The target is a HAMP domain-containing McpB protein from Xanthomonas, or possibly a single domain of it. The site runs along several of its helices and onto a neighbouring loop.

Target sequence: MDKMQLQLRNLIAAQTDIARHHDNGQISFRIDTSAFPGDYGRMANDTNLLIDSHVAVQNDLARIMGRYAIGELSEDMQPLPGEKAAFSNTMSQVKLNLSAMNHEIKHLAQAAANGDSAHVATPSAFSSTSASCSRASTI

The starting design, a 64-residue minibinder with two helices: SDRERIARLRRRIARTQGRLESVLDRFKHAPEGERRRLRREFARLAPRLRRDYIELLRAFARAL

In silico complex, binder last:
């Protein structure tokens, strides 16, 4: 096997190895670019940059969803580009609906203490389910 | 499949949101006894809706 074929095979093996580490939760693992000269080193570096981009988005998603799961709704998901925009739009709608729900819980619980209606926020707080958009799509 | 799970979650979310919206509409003019019951109903359903929204986001995240 000539030297070029071996280096290509090693680059492919490194890519497979990264996928395996990622599946095991070791998402910081990267190709050792110093093992690859010239254009193979550039390809390895470009692969690592792509992985960096995906891991950063995954980490942000996991962190923000974890906060929403415990009722911490202060952080916005940054808009995602292209076809991923549907997901970031859905996260924004979920944040709005969960925020509205939390406000209604507090207002309804306080009604007896204040002696007035603790007048509910308008049903528009759940506008994603309004008559014109009543199909159960948050996208 | 993720598509089927997303569809089931959307339907469940729509039903629970519809019930919460109904609670809010009925609360506006309800007598005090009914208002107390409606408060309890809203508080019971709200955590279910939160869990379902988080599961919906997780299902979408797997597609990324």
């Amino acid at each position: 096997m000539d030297k070029m074929q071996l280096q290509l095979r090693n680059l492919i093996a490194a890519q497979t190895d990264i996928a395996r580490h990622h599946d095991n939760g070791q998402i910081s693992f990267r190709i050792d670019t110093s093992a690859f000269p010239g254009d193979y080193g550039r390809m390895a570096n470009d692969t690592n940059l792509l992985i960096d981009s995906h891991v950063a988005v995954q980490n942000d998603l996991a962190r923000i969803m974890g906060r929403y799961a415990i009722g911490e709704l202060s952080e916005d998901m940054q808009p995602l580009p292209g076809e991923k925009a549907a997901f970031s739009n859905t996260m924004s709608q979920v944040k709005l609906n969960l925020s509205a729900m939390n406000h209604e819980i507090k207002h309804l619980a306080q009604a007896a203490a204040n002696g007035d209606s603790a007048h509910v926020a308008t049903p528009s707080a759940f506008s994603s389910t309004s008559a014109s958009c009543s199909r159960a799509s948050t996208i | 499949s993720d598509r089927e799970r997303i569809a089931r979650l959307r339907r469940r979310i729509a039903r629970t949101q519809g019930r919460l919206e109904s609670v809010l509409d009925r609360f506006k003019h309800a007598p005090e006894g009914e208002r107390r019951r409606l408060r309890r109903e809203f508080a019971r359903l709200a955590p279910r809706l939160r869990r379902d929204y988080i599961e919906l986001l997780r299902a979408f995240a797997r597609a990324l």

All structures and binding effects here are computed, and none has been measured. Each round applies one or more swaps to the incumbent, the best binder design so far.

Round 1 combines R10→D, K28→M and F42→D. R10 and K28 only graze the target, while F42 rests against the target's M101, E104, I105 and L108. The swaps seem to hurt predicted binding badly, and the variant cannot be placed reliably. Burying a charge among greasy side chains is a likely cause, though F42→D is not tested alone.

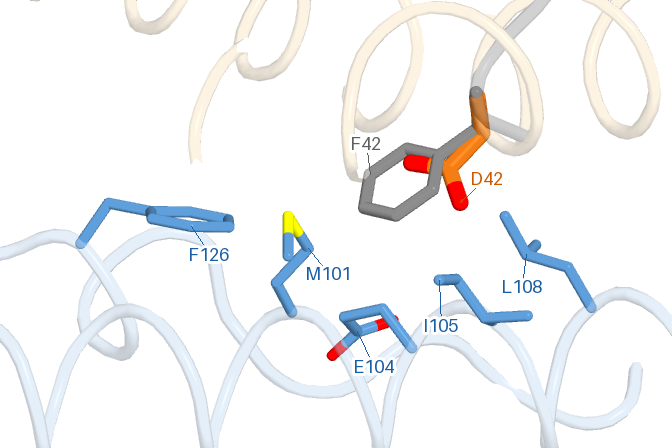
F42→D laid onto the incumbent's pose, with the old side chain gray, the new one orange and target M101, E104, I105 and L108 blue. These views use one predicted model apiece and draw its polar contacts as dashes; some don't hold up in repeat predictions, and the text doesn't count them.

Round 2 tries F27→M and R35→Q. F27 touches the target's L108 and V120, and R35 its S117. Of the two designs, the incumbent is the better predicted binder. M27 keeps L108 but loses V120, Q35 only brushes the loop, and the binder's F42 loses target M101. Thinner packing probably explains the drop.

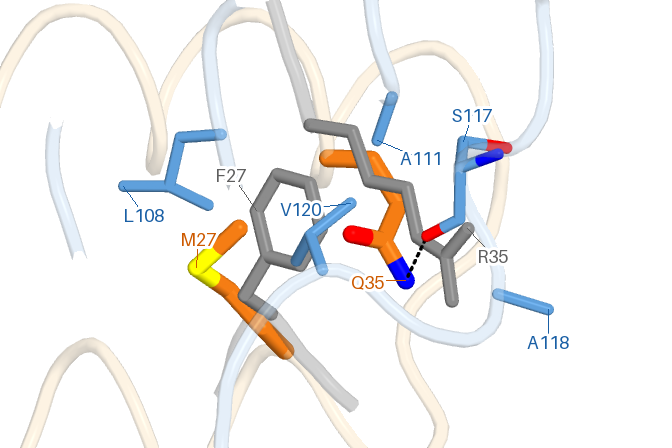
F27→M and R35→Q beside target L108, S117 and V120.

Round 3 brings E21→K, L56→F and F60→Y. E21 meets target F126, L56 has no steady partner, and F60 lies against target F87, T90 and I139. These swaps leave a much weaker predicted binder, with no dependable pose to show which is responsible.

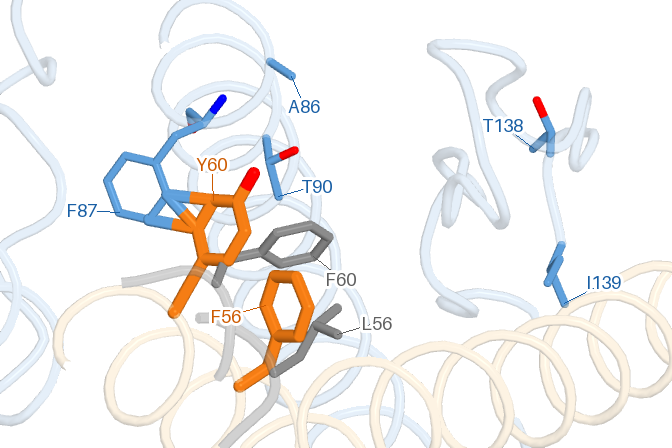
F60→Y and L56→F near target F87, T90 and I139.

Round 4 pairs E21→I, next to target F126, with I54→A, where the isoleucine touches target Y68 and A69. Swap these in and the binder is expected to end up far weaker. Its placement becomes uncertain. Alanine may be too short to cover that patch, but either swap could be at fault.

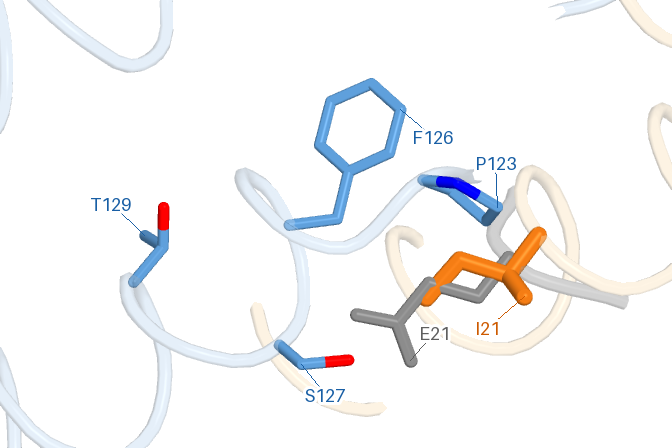
E21→I near target P123 and F126.

Round 5 makes one swap, L57→K. The leucine sits among the target's M65, F87, T90, M91 and V94. Under this swap, the modelled interface becomes much weaker, and no convincing complex forms. This largely nonpolar pocket probably cannot repay the cost of stripping water from lysine's charge.

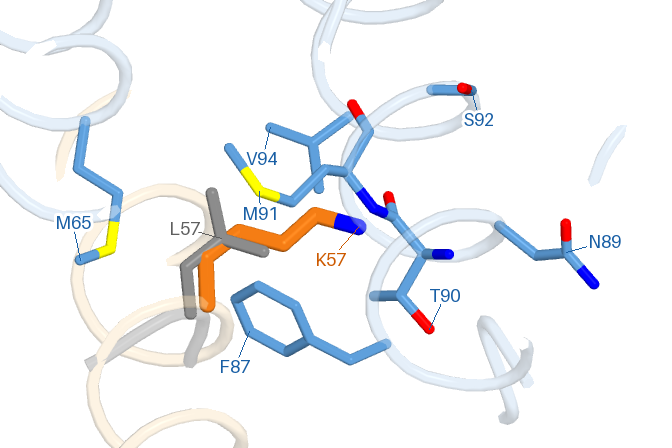
L57→K laid onto the incumbent's pose, among target M65, F87, M91 and V94.

Round 6 puts L57→F in that same pocket and adds A61→E, where the alanine touches target F87. The pair seems to do heavy damage to predicted binding. No trustworthy pose emerges, so the ring's bulk and the new charge are both suspects.

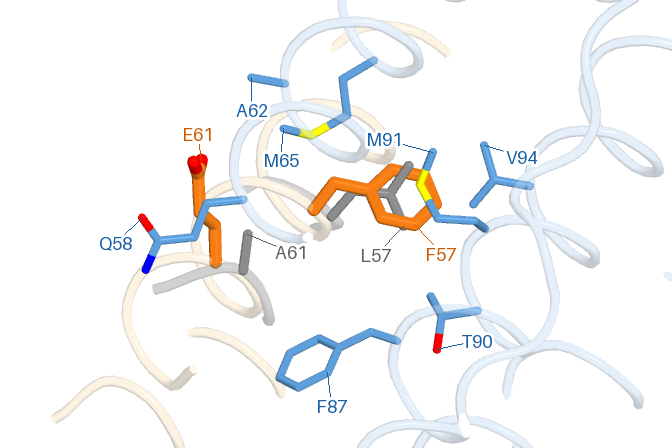
L57→F and A61→E with target Q58, M65, F87 and M91.

Round 7 tests A14→Y, L24→M and R58→H. A14 has no steady contact, L24 touches target E104 and V120, and R58 skims target M65. Between incumbent and variant, the prediction favors the incumbent by far. The variant finds no clear docking position, leaving the cause unresolved.

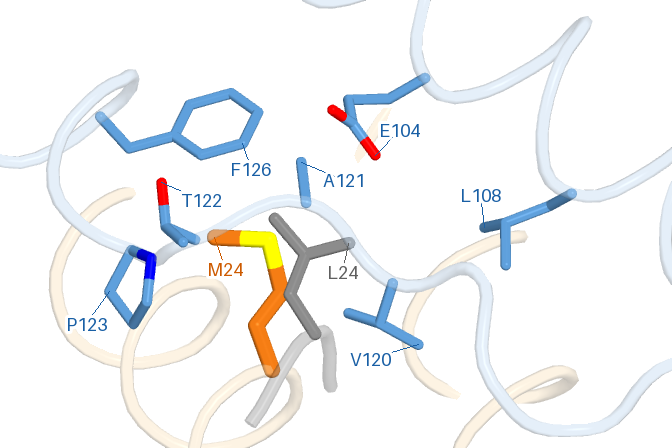
L24→M near target E104, L108 and V120.

Round 8 tries F42→Y, on the second helix, facing target M101, E104, I105 and L108. This leaves a stronger predicted binder, which becomes the incumbent. Y42 keeps the same partners, while the pose shifts and the binder's E21 leaves target F126. Tyrosine preserves the ring and adds a hydroxyl that may suit the patch's polar edge, although no new hydrogen bond appears.

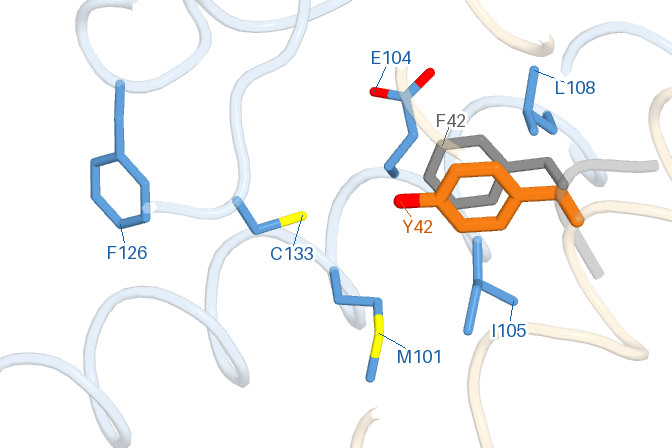
F42→Y against target M101, E104, I105 and L108.

Round 9 combines I54→P and F60→W. I54 touches target Y68 and A69, and F60 touches target F87 and T90. With both swapped in, the binder ends up far weaker in the prediction and has no settled pose. Proline tends to break helices and tryptophan may be too large, but their effects cannot be separated.

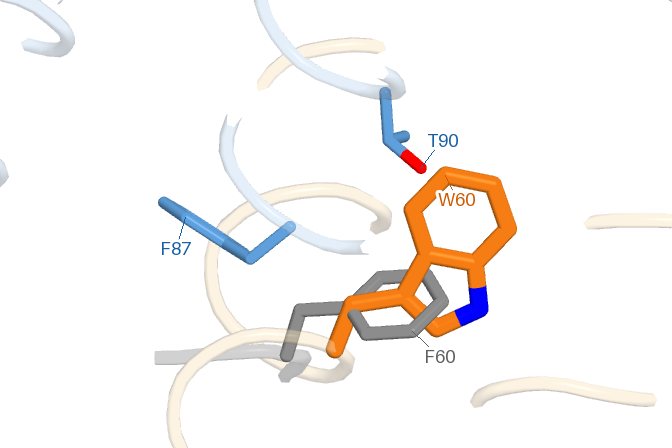
F60→W laid onto the incumbent's pose, beside target F87 and T90.

Round 10 makes L49→Y and R58→N. L49 leans on target M101, and R58 lightly touches target M65. The interface is predicted to become much weaker, and the binder's position is unclear. Tyrosine might crowd M101, or asparagine might destabilize the helix.

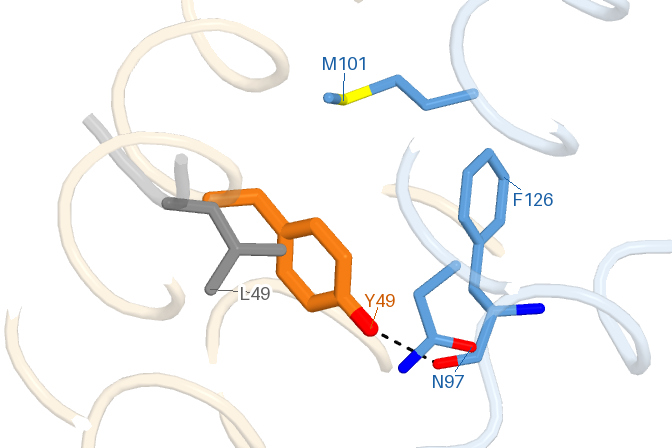
L49→Y near target N97, M101 and F126.

Round 11 tests Y42→E, replacing the ring that covers target M101, E104, I105 and L108. The swap seems to hurt computed binding severely, leaving no credible pose. Glutamate gives up aromatic packing and brings a negative charge close to E104, which probably repels it. The aspartate in round 1 fits the same reading.

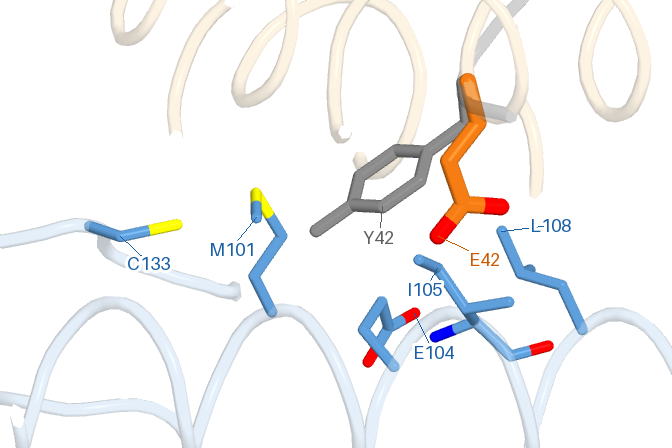
Y42→E laid onto the incumbent's pose, facing target M101, E104, I105 and L108.

Round 12 pairs E21→K with F27→L. E21 now just grazes target S134, while F27 contacts target L108. Of the two designs, the incumbent is predicted to bind far better. Neither new residue holds a steady contact, and the pose shifts: Y42 loses target M101, and L57 and A61 lose target F87. As in round 2, position 27 may need the ring's reach, though neither round isolates it.

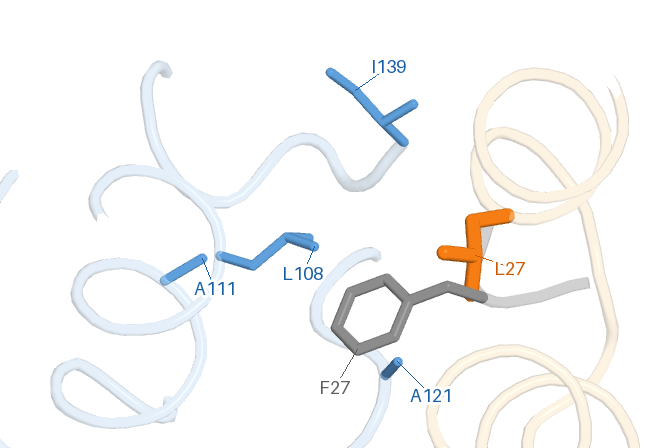
F27→L near target L108, A111 and A121.

Round 13 brings R39→L and P47→D. R39 touches target L108 and A112 and hydrogen-bonds to the L108 backbone, while P47 has no steady contact. The swaps leave a stronger modelled binder, and both carry forward. In a shifted pose, L39 nestles against target I105, L108 and A109, D47 stays off the interface, and Y42 loses target M101. Leucine may suit this nonpolar surface better, and removing proline may steady the helix. Either could account for the gain.

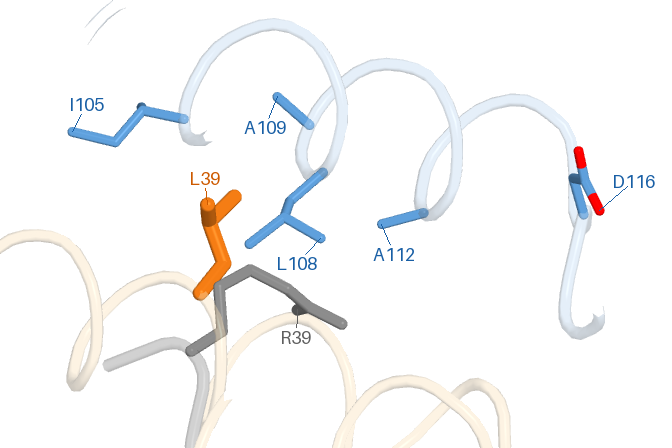
R39→L beside target I105, L108, A109 and A112.

Round 14 combines Y53→Q, F60→M and A61→H. Y53 lies against target V94, N97 and L98, hydrogen-bonding to N97, while F60 and A61 touch target F87. Swap these in and predicted binding ends up stronger, making this the incumbent.

Q53 keeps only V94, and M60 touches target F87 and T90. H61 hydrogen-bonds to both the side chain and backbone of target Q58 and contacts the target's L61, M65 and F87. Elsewhere, L24 gains target P123 and L57 loses target F87. Histidine's mix of ring packing and hydrogen bonding is an appealing explanation, but the credit belongs to the set.

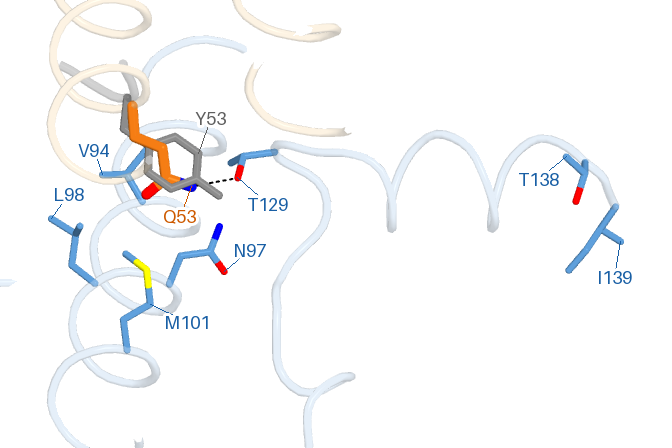
Y53→Q near target V94, N97 and L98.

Round 15 tries L20→Q, R35→Q and R58→E. L20 contacts target F126, R35 meets target A112, and R58 brushes target M65. Under these swaps, the computed interface is about as strong as before, so the incumbent stays. Q20 grazes target M101, Q35 meets target S117, E58 settles against M65, and Q53 gains a hydrogen bond to target N97. These positions may tolerate polar residues, or gains and losses may cancel.

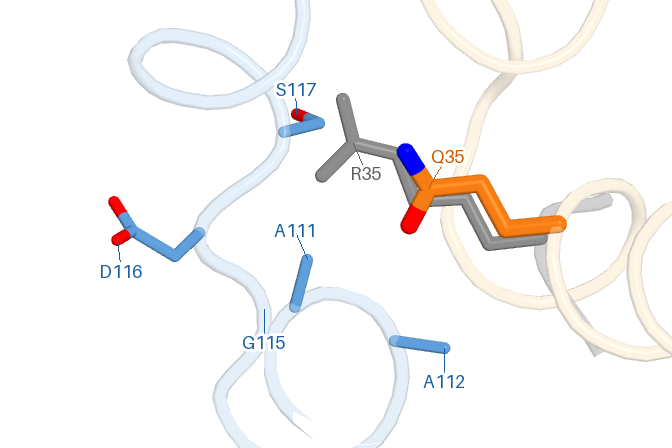
R35→Q near target A112, G115 and S117.

Round 16 tests L57→F alone, where the leucine now touches target M65, T90, M91 and V94. It seems to hurt predicted binding greatly. F57 reaches target L61 but loses V94. Although I54 gains target M65, Q53 loses target V94 and M60 loses target F87 and T90. The ring is probably too bulky and levers its neighbours away.

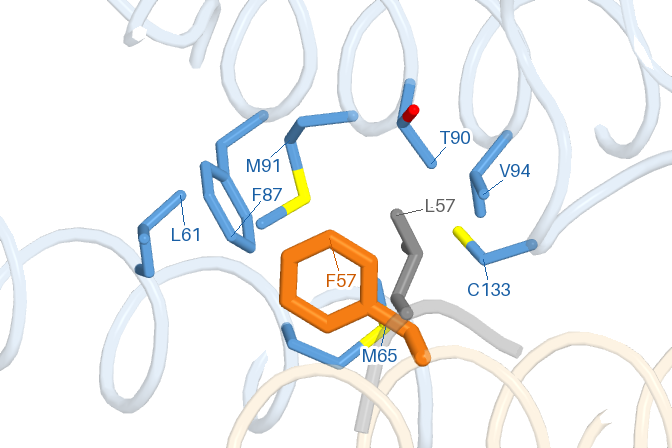
L57→F among target L61, M65, T90, M91 and V94.

Round 17 pairs E32→H with L57→V. E32 skims target G115, and L57 occupies the same pocket as before. Neither variant nor incumbent is the clearly better predicted binder, and the incumbent stays. H32 rests against G115, while V57 keeps target M65, T90 and M91 but loses V94. The pocket appears to accept a smaller aliphatic residue, unless H32 masks a cost.

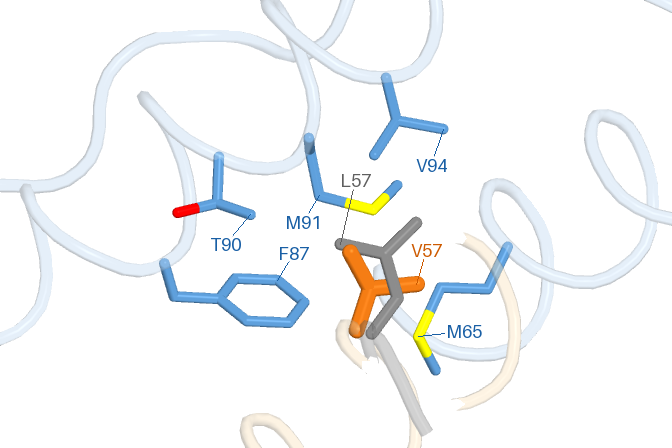
L57→V among target M65, T90, M91 and V94.

The best design is the one from round 14, carrying R39→L, F42→Y, P47→D, Y53→Q, F60→M and A61→H. It is predicted to bind far better than the start, with a confidently modelled interface.

Final sequence: SDRERIARLRRRIARTQGRLESVLDRFKHAPEGERRRLLREYARLADRLRRDQIELLRAMHRAL

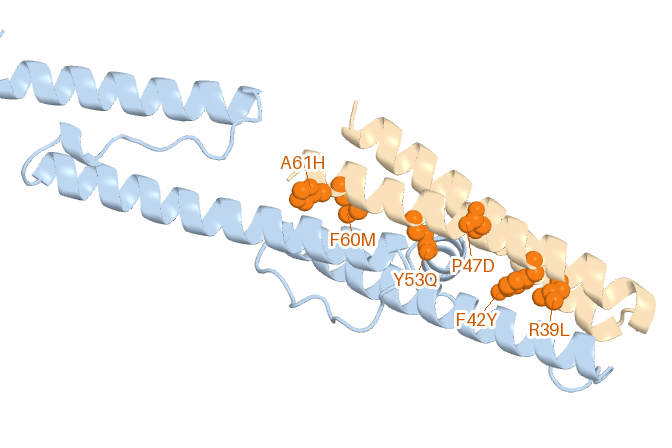
The final complex, with the target pale blue, the binder pale orange and side chains that differ from the start as orange spheres.

The predictions favor a mostly nonpolar stripe along the binder's second helix, with the clearest evidence at positions 42 and 57. Position 42 wants an aromatic ring against target E104, I105 and L108, preferably tyrosine. Position 57 wants a modest aliphatic side chain, leucine or perhaps valine, among target M65, T90 and M91.

Grouped swaps give more tentative support to leucine at 39 and phenylalanine at 27 around target L108, methionine at 60 beside target F87, and histidine at 61 within hydrogen-bonding reach of target Q58. The binder's L49 and I54 look worth keeping, while position 53 can be glutamine. The things to avoid, by these predictions, are an acidic residue at 42, lysine or a bulky ring at 57, and probably proline within the second helix.